The starting design is an 80-residue minibinder, two helices and a loose tail, modelled against a P2X purinoreceptor 7 intracellular domain-containing protein from Littorina saxatilis.

Target sequence: MIETVSEQRLRELFVTMLEKYPSLVFDVLEPAPDRPDHGHPPPAGEGVPDWCICGKCRIMRKTIEEVCCRKATCLTLLADFEVLILDEAVLSLARKYRQDMIRADDEADDNNRANRHAAYRQFILWVHGRLGAGQRRVIPSCCVWKIRDKFPDAWGQYTGFKPDRFGD

Starting binder: NERERRYERMQREYDRLRREFARLERLTAREFIRTGDPNDPTLRYYVRRYYRVRNRLVFVFLRIEQLFGDFLAGDDADYQ

Predicted complex (target, then binder):
Amino acid sequence: MIETVSEQRLRELFVTMLEKYPSLVFDVLEPAPDRPDHGHPPPAGEGVPDWCICGKCRIMRKTIEEVCCRKATCLTLLADFEVLILDEAVLSLARKYRQDMIRADDEADDNNRANRHAAYRQFILWVHGRLGAGQRRVIPSCCVWKIRDKFPDAWGQYTGFKPDRFGD
Amino acid sequence: NERERRYERMQREYDRLRREFARLERLTAREFIRTGDPNDPTLRYYVRRYYRVRNRLVFVFLRIEQLFGDFLAGDDADYQ
């Protein structure tokens, strides 16, 4: 099946992809350290949920978490997302700054969990910036799963959105 | 006050850097499509500028978080 597509057609598709997603050029230029570490996301055999319009969402356990970024080009495809949310060096600095700011210990016993928590905070700051005191926002499932895929929990156990600090 | 003015200046710089970051992505992709040569001097110039802008963008974003975390989404207790 795949071998029925001509090399010329594949080159044309590749150029079209670069025009639509320019950040991919950097994967071509420096590919060696950029192997996606998928971990082992469960390929649950589940397609895109019907409430998704960006094409990248997945099933969530809580109804309140069934949120799409609602962009024609999903937020997870933006270079900002890669750089501010997924980059381990950036997350390492963000973790240090937060640890210093609130005088709390880092979550060093589970590096993936610490990176997920930092990524969730970075996402909220990136998208929402200034919210009122005590305000919380759910993260779109497309973005949550992109973060989970890069920083998986070894047991697949995820807490999810906590809507009310007072009730905690 | 002086703190609020500093925040606004840094937000404007962040927004400018975001636009330039996106512009350099497009220029780099366009130049690679044009030449097909990863060593093309114009392409290498765009790549160098891209990483310089990327580093500045990250720096400004993290400095806003560091200095103004109490202004930002939710209160600090949400992110302990």
């Amino acid at each position: 099946m795949i071998e029925t597509v001509s090399e010329q057609r594949l080159r044309e598709l590749f150029v079209t992809m670069l025009e639509k997603y320019p950040s991919l050029v950097f994967d071509v230029l420096e590919p060696a350290p950029d192997r996606p570490d998928h971990g082992h996301p469960p390929p649950a055999g589940e397609g895109v949920p019907d409430w998704c319009i960006c094409g990248k969402c997945r099933i969530m356990r809580k109804t309140i978490e069934e949120v799409c970024c609602r962009k024609a080009t999903c937020l997870t495809l933006l270079a900002d997302f890669e750089v501010l949310i997924l980059d381990e060096a950036v997350l390492s600095l963000a973790r240090k700054y937060r640890q210093d700011m609130i005088r709390a210990d880092d979550e060093a016993d589970d590096n993936n969990r610490a990176n997920r928590h930092a990524a969730y905070r970075q996402f909220i700051l990136w998208v929402h910036g200034r919210l009122g005191a005590g305000q919380r926002r759910v993260i779109p499932s497309c973005c949550v799963w992109k973060i989970r895929d890069k920083f998986p929990d070894a047991w697949g156990q995820y807490t999810g959105f906590k809507p009310d600090r007072f009730g905690d | 006050n002086e703190r609020e003015r500093r925040y606004e200046r840094m937000q404007r710089e962040y927004d400018r850097l975001r636009r330039e970051f996106a512009r350099l992505e497009r220029l780099t992709a366009r130049e690679f499509i044009r030449t097909g040569d990863p060593n093309d001097p114009t392409l290498r110039y765009y790549v160098r500028r891209y990483y310089r802008v990327r580093n500045r963008l990250v720096f400004v974003f993290l400095r806003i978080e560091q200095l103004f975390g109490d202004f930002l989404a939710g209160d600090d207790a949400d992110y302990q």

The binder's first helix runs from target R130, past L84, to a largely hydrophobic patch around V25 and F26. Its second helix returns across target V90 and L125, and its acidic tail lies near target arginines. Every structure and binding change here is a computational prediction, unconfirmed by measurement. Each step makes its replacements on the running best.

## Step 1: Y14Q and F61Y

Binder Y14, in the first helix, rests on target L84, while F61, in the second, nestles against target L84, Q122, L125 and W126. Scored against the target, variant Y14Q/F61Y shows a predicted loss in affinity. It cannot be placed reliably. Both replacements add polarity around a greasy patch, so either could be responsible.

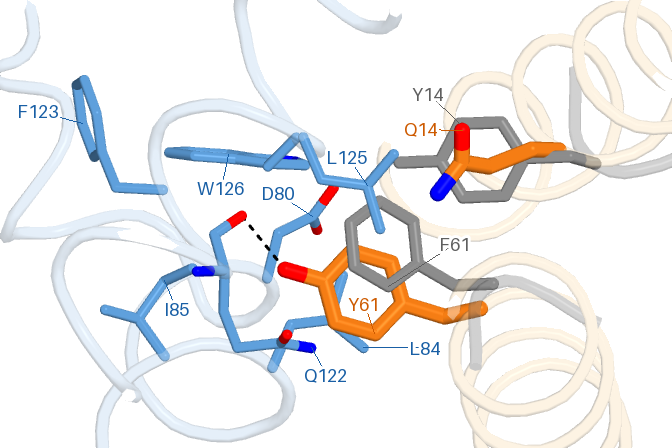
F61Y and Y14Q near target L84, L125 and W126, with old side chains gray, new ones orange and target residues blue. Each close-up shows one of several predicted models, with close polar atoms joined by dashes; only those that persist from model to model count as bonds in the text.

## Step 2: E4Y and Q80E

Binder E4 forms a salt bridge with target R130, and Q80, at the tail's tip, has no steady partner. The predicted grip of the E4Y/Q80E variant neither tightens nor loosens. Y4 only grazes R130, but E80 pairs with target R116, leans on H117 and hydrogen-bonds through its backbone to T159 and G160. Gains at one end may offset the bridge lost at the other.

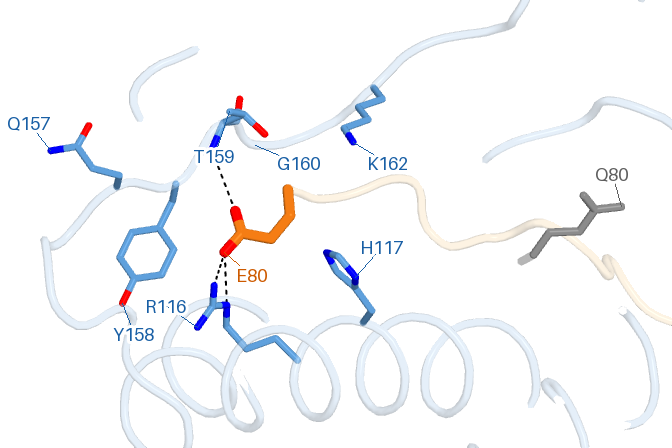
Q80E near target R116, H117, T159 and G160, with the old binder laid onto the new pose.

## Step 3: L72F and D78E

Binder L72 ends the second helix against target L125, and the tail's D78 pairs with target R136. L72F with D78E is expected to make the binder neither tighter nor looser than the running best. F72 also reaches target G129 and R130, while E78 keeps the salt bridge. Each replacement preserves its position's chemistry, which may be why little changes.

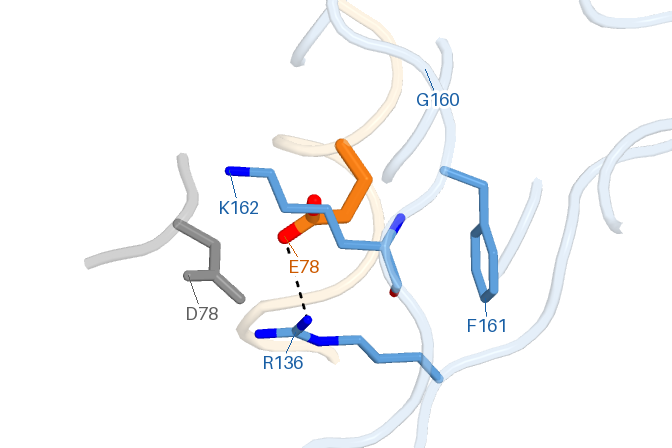
D78E near target R136 and K162, with the old binder laid onto the new pose.

## Step 4: R54H and Q80R

Binder R54, in the second helix, lies on target V83 and bridges to D87; binder Q80 has no lasting contact. Variant R54H/Q80R shows a computed loss in affinity, and no dependable pose emerges. Histidine is shorter and mostly uncharged, so it may forfeit the bridge, though the tail's new positive charge could also matter.

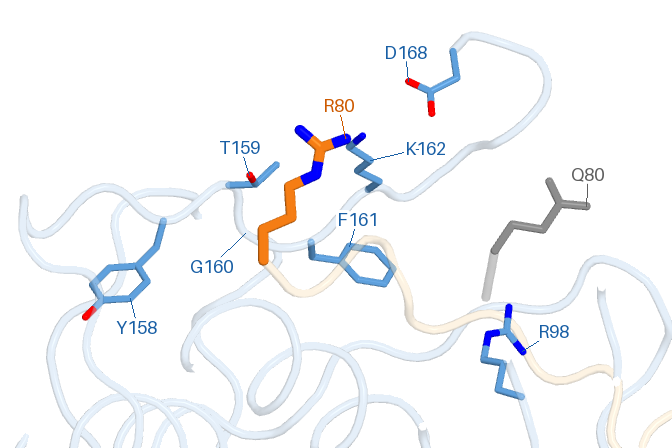
Q80R near target Y158, T159 and K162, with the variant laid onto the earlier design's pose.

## Step 5: R18K and L62F

Binder R18 makes a salt bridge with target D80, and binder L62 sits among target V90, L93, A94 and Y97. The modelled grip of the R18K/L62F variant loosens. Its placement is uncertain, but a rigid ring might crowd the leucine's niche, or lysine might pair less well with D80.

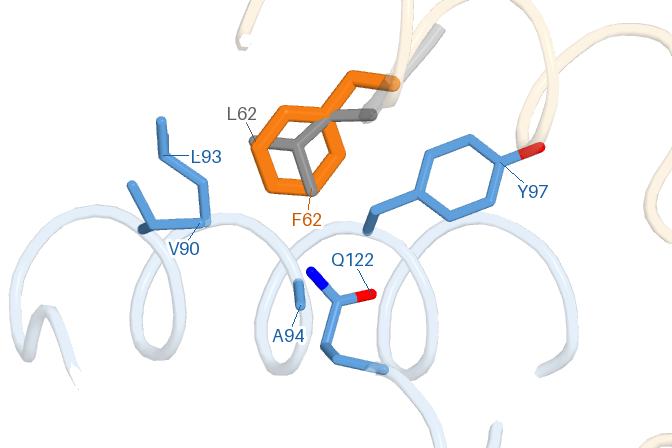
L62F beside target V90, L93, A94 and Y97.

## Step 6: Y50N and F61W

In the binder's second helix, Y50 touches target F26 and F61 occupies the patch around target W126. Y50N with F61W is predicted to leave binding about as tight as in the running best. Both new residues keep the old partners, although binder Y51 slips off F26. The patch apparently has room for a larger ring, at least in this pairing.

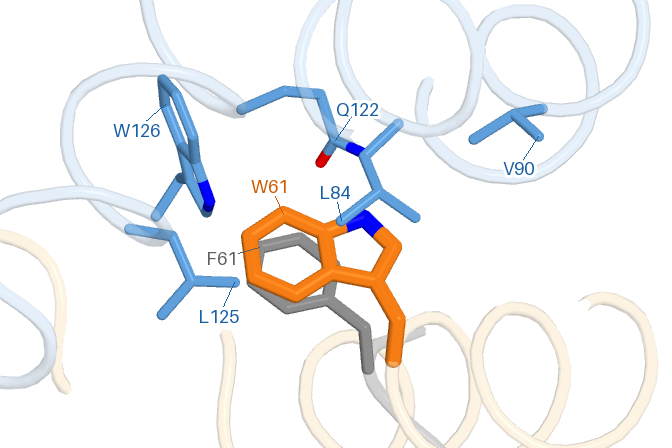
F61W beside target L84, Q122, L125 and W126.

## Step 7: D75S and A77V

In the binder's tail, D75 pairs with target R165, while A77 touches nothing consistently. Variant D75S/A77V shows essentially no change in predicted affinity. S75 hydrogen-bonds to target R136, V77 meets target H117, and binder D76 picks up a salt bridge with target R98. The tail seems to trade one set of contacts for another of similar worth.

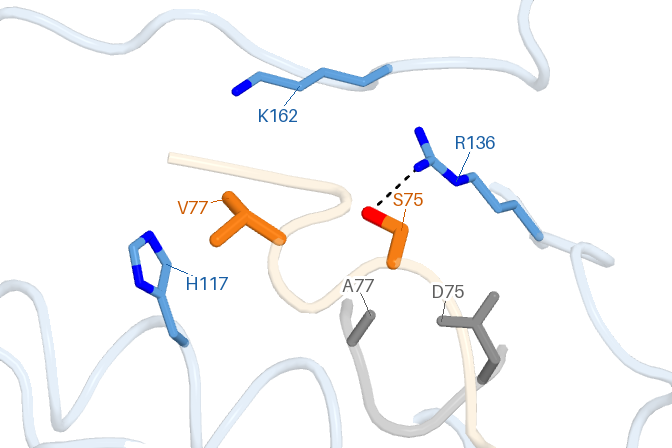
D75S and A77V near target H117, R136 and K162, with the old binder laid onto the new pose.

## Step 8: F61L and D78P

Binder F61 presses its ring against target L125 and W126, and binder D78 offers its charge to target R136. The computed grip of the F61L/D78P variant loosens, with no trustworthy pose to inspect. Leucine may cover the patch less fully than a ring, while proline removes a charge and restricts the tail's backbone.

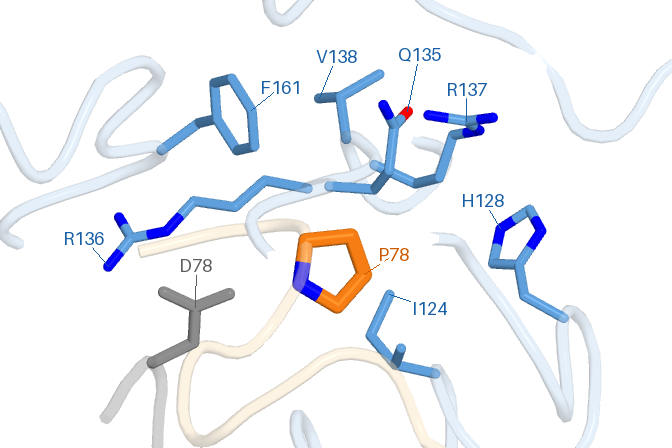
D78P near target R136, V138 and F161, with the variant laid onto the earlier design's pose.

## Step 9: E4H and F61I

These replacements alter the binder's salt bridge to target R130 and its ring beside target W126. E4H with F61I is expected to make a looser binder than the running best. The new contacts are unresolved. Both variants with a smaller, non-aromatic residue at 61 fare worse, suggesting that the ring matters, though neither tests it alone.

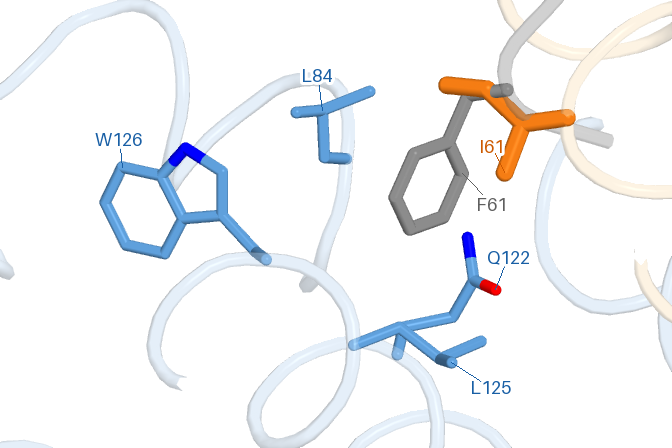
F61I beside target L84, Q122, L125 and W126.

## Step 10: Y50M and F61W

The running best is still the starting design, with Y50 on target F26 and F61 against target L84 and W126. Variant Y50M/F61W shows a large predicted loss in affinity and finds no convincing pose. It differs from step 6 only in having methionine rather than asparagine at 50, which implicates M50, at least alongside W61. The contacts do not explain why.

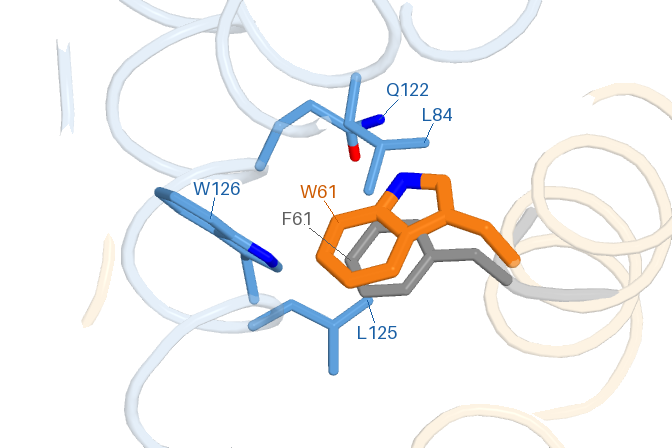
F61W among target L84, Q122, L125 and W126.

## Step 11: L57M and A73G

Binder L57, in the second helix, has no regular partner, and A73, at the tail's base, brushes target L131. The predicted grip of the L57M/A73G variant tightens, and it becomes the running best.

M57 lightly touches target D80 and V83, and G73 skims target L125, R130 and L131. Binder V58 shifts from target V90 to V83, while binder L62 loses target A94 and Y97. These contacts offer no clear explanation. A flexible methionine might help the helix settle, or glycine might let the tail turn more easily.

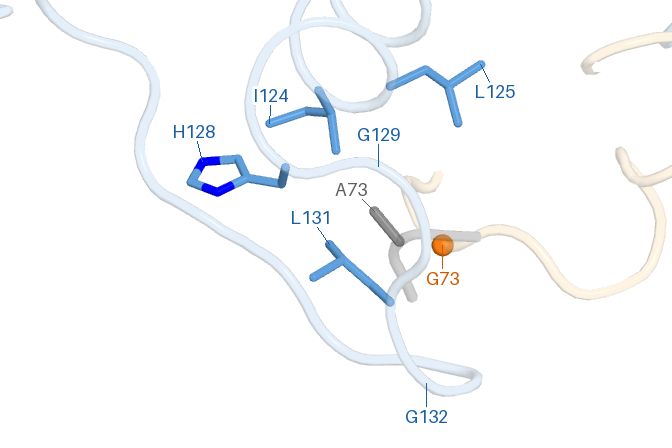
A73G near target L125, G129 and L131.

## Step 12: I33Y and Q80F

Binder I33, in the first helix, rests on target V15 and L18. Binder Q80 now lies against target Y158 and T159, with its backbone hydrogen-bonded to R116 and Y120. I33Y with Q80F is predicted to bind neither more tightly nor more loosely than the running best. Y33 keeps only V15, while F80 meets target R113 and H117 and hydrogen-bonds to T159 through its backbone. Gains and losses may cancel.

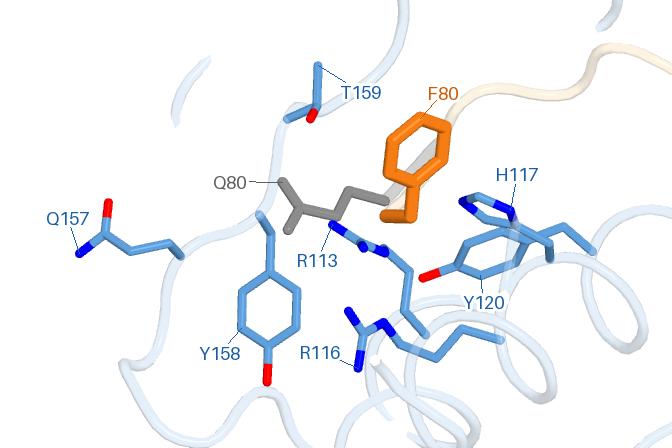
Q80F near target R113, H117 and T159.

## Step 13: V58W and D76Y

Binder V58 sits against target V83, and the tail's D76 forms a salt bridge with target R98. Scored against the target, variant V58W/D76Y shows a large loss in computed affinity. No reliable arrangement is found. Tryptophan may be too bulky for the valine's space, and tyrosine cannot supply the lost charge, so either or both could contribute.

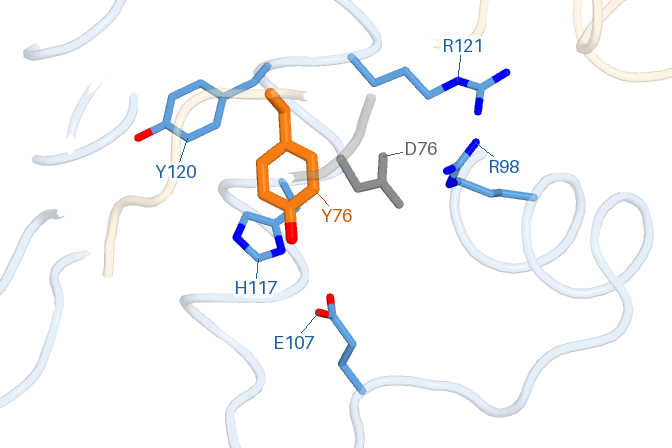
D76Y near target R98, H117 and R121, with the variant laid onto the earlier design's pose.

## Step 14: E25F and Y79S

Binder E25, in the first helix, touches target P22 and S23. The tail's Y79 tucks among target Y120, I139, V144, G160 and F161. The modelled grip of the E25F/Y79S variant stays about the same. F25 extends to target F26 and A79, whereas S79 makes only glancing contacts. Better packing along the helix may compensate for the ring lost from the tail.

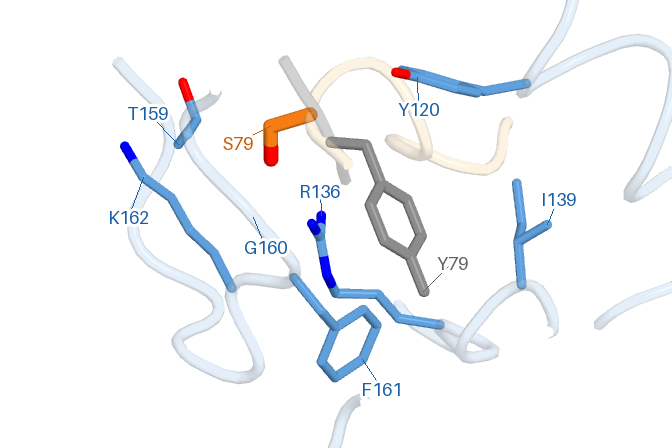
Y79S near target Y120, I139, G160 and F161.

## Step 15: Q11W and D78S

Binder Q11, in the first helix, has no steady contact, and D78 now only grazes target G160 and K162. Q11W with D78S is predicted to make a much tighter binder than the running best, and both are kept.

W11 lies on target L125 and G129, and S78 forms a backbone-to-backbone hydrogen bond with target K162. Binder Y7 and F71 also gain hydrogen bonds to the target's backbone at G129 and L131, respectively. The broad ring plausibly buries more hydrophobic surface while serine helps seat the tail, but their contributions cannot be separated.

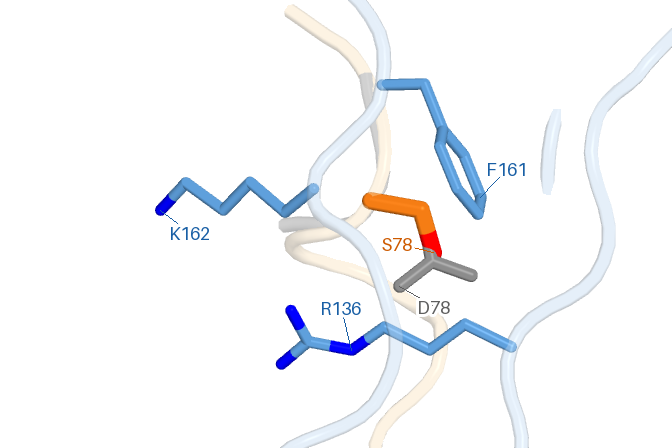
D78S near target R136, F161 and K162.

## What this target wants

The best design overall carries Q11W, L57M, A73G and D78S. It has a confidently modelled interface and is predicted to bind far better than the start.

Final binder: NERERRYERMWREYDRLRREFARLERLTAREFIRTGDPNDPTLRYYVRRYYRVRNRMVFVFLRIEQLFGDFLGGDDASYQ

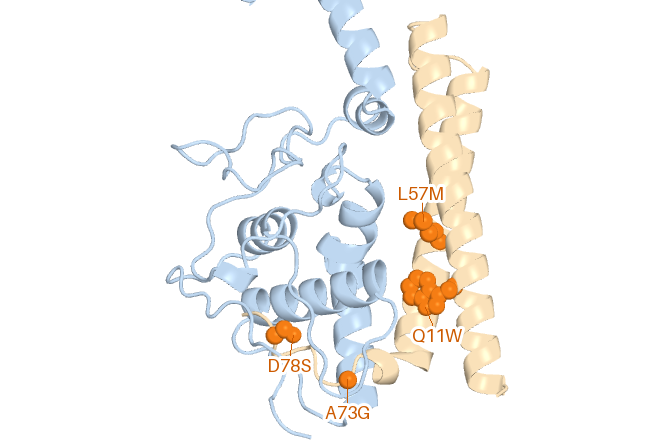
The whole final complex, with the target pale blue, the binder pale orange and side chains that differ from the start as orange spheres.

The predictions favor a broad hydrophobic face. Binder W11, Y14 and F61 bring aromatic rings to the region around target L84, L125 and W126. Compact V58 and L62 on the binder cover target V83 and V90, while binder F32, I33 and Y50 cover the target's V15 to L29 stretch.

Around that face, they favor complementary charges: binder E4 with target R130, binder R18 with target D80, and binder D76 with target R98 and R121. The preferred design also has methionine at 57 and a tail with flexible G73, backbone hydrogen bonding at S78 and a well-packed Y79.

The warnings come from paired replacements, so they are tentative. The predictions argue against smaller or more polar residues at binder position 61, bulky rings at 58 or 62, M50 combined with W61, proline at 78, and removing the charge at 54 or 76. Extra tail contacts often leave predicted affinity unchanged, so weigh each new contact against what the design gives up.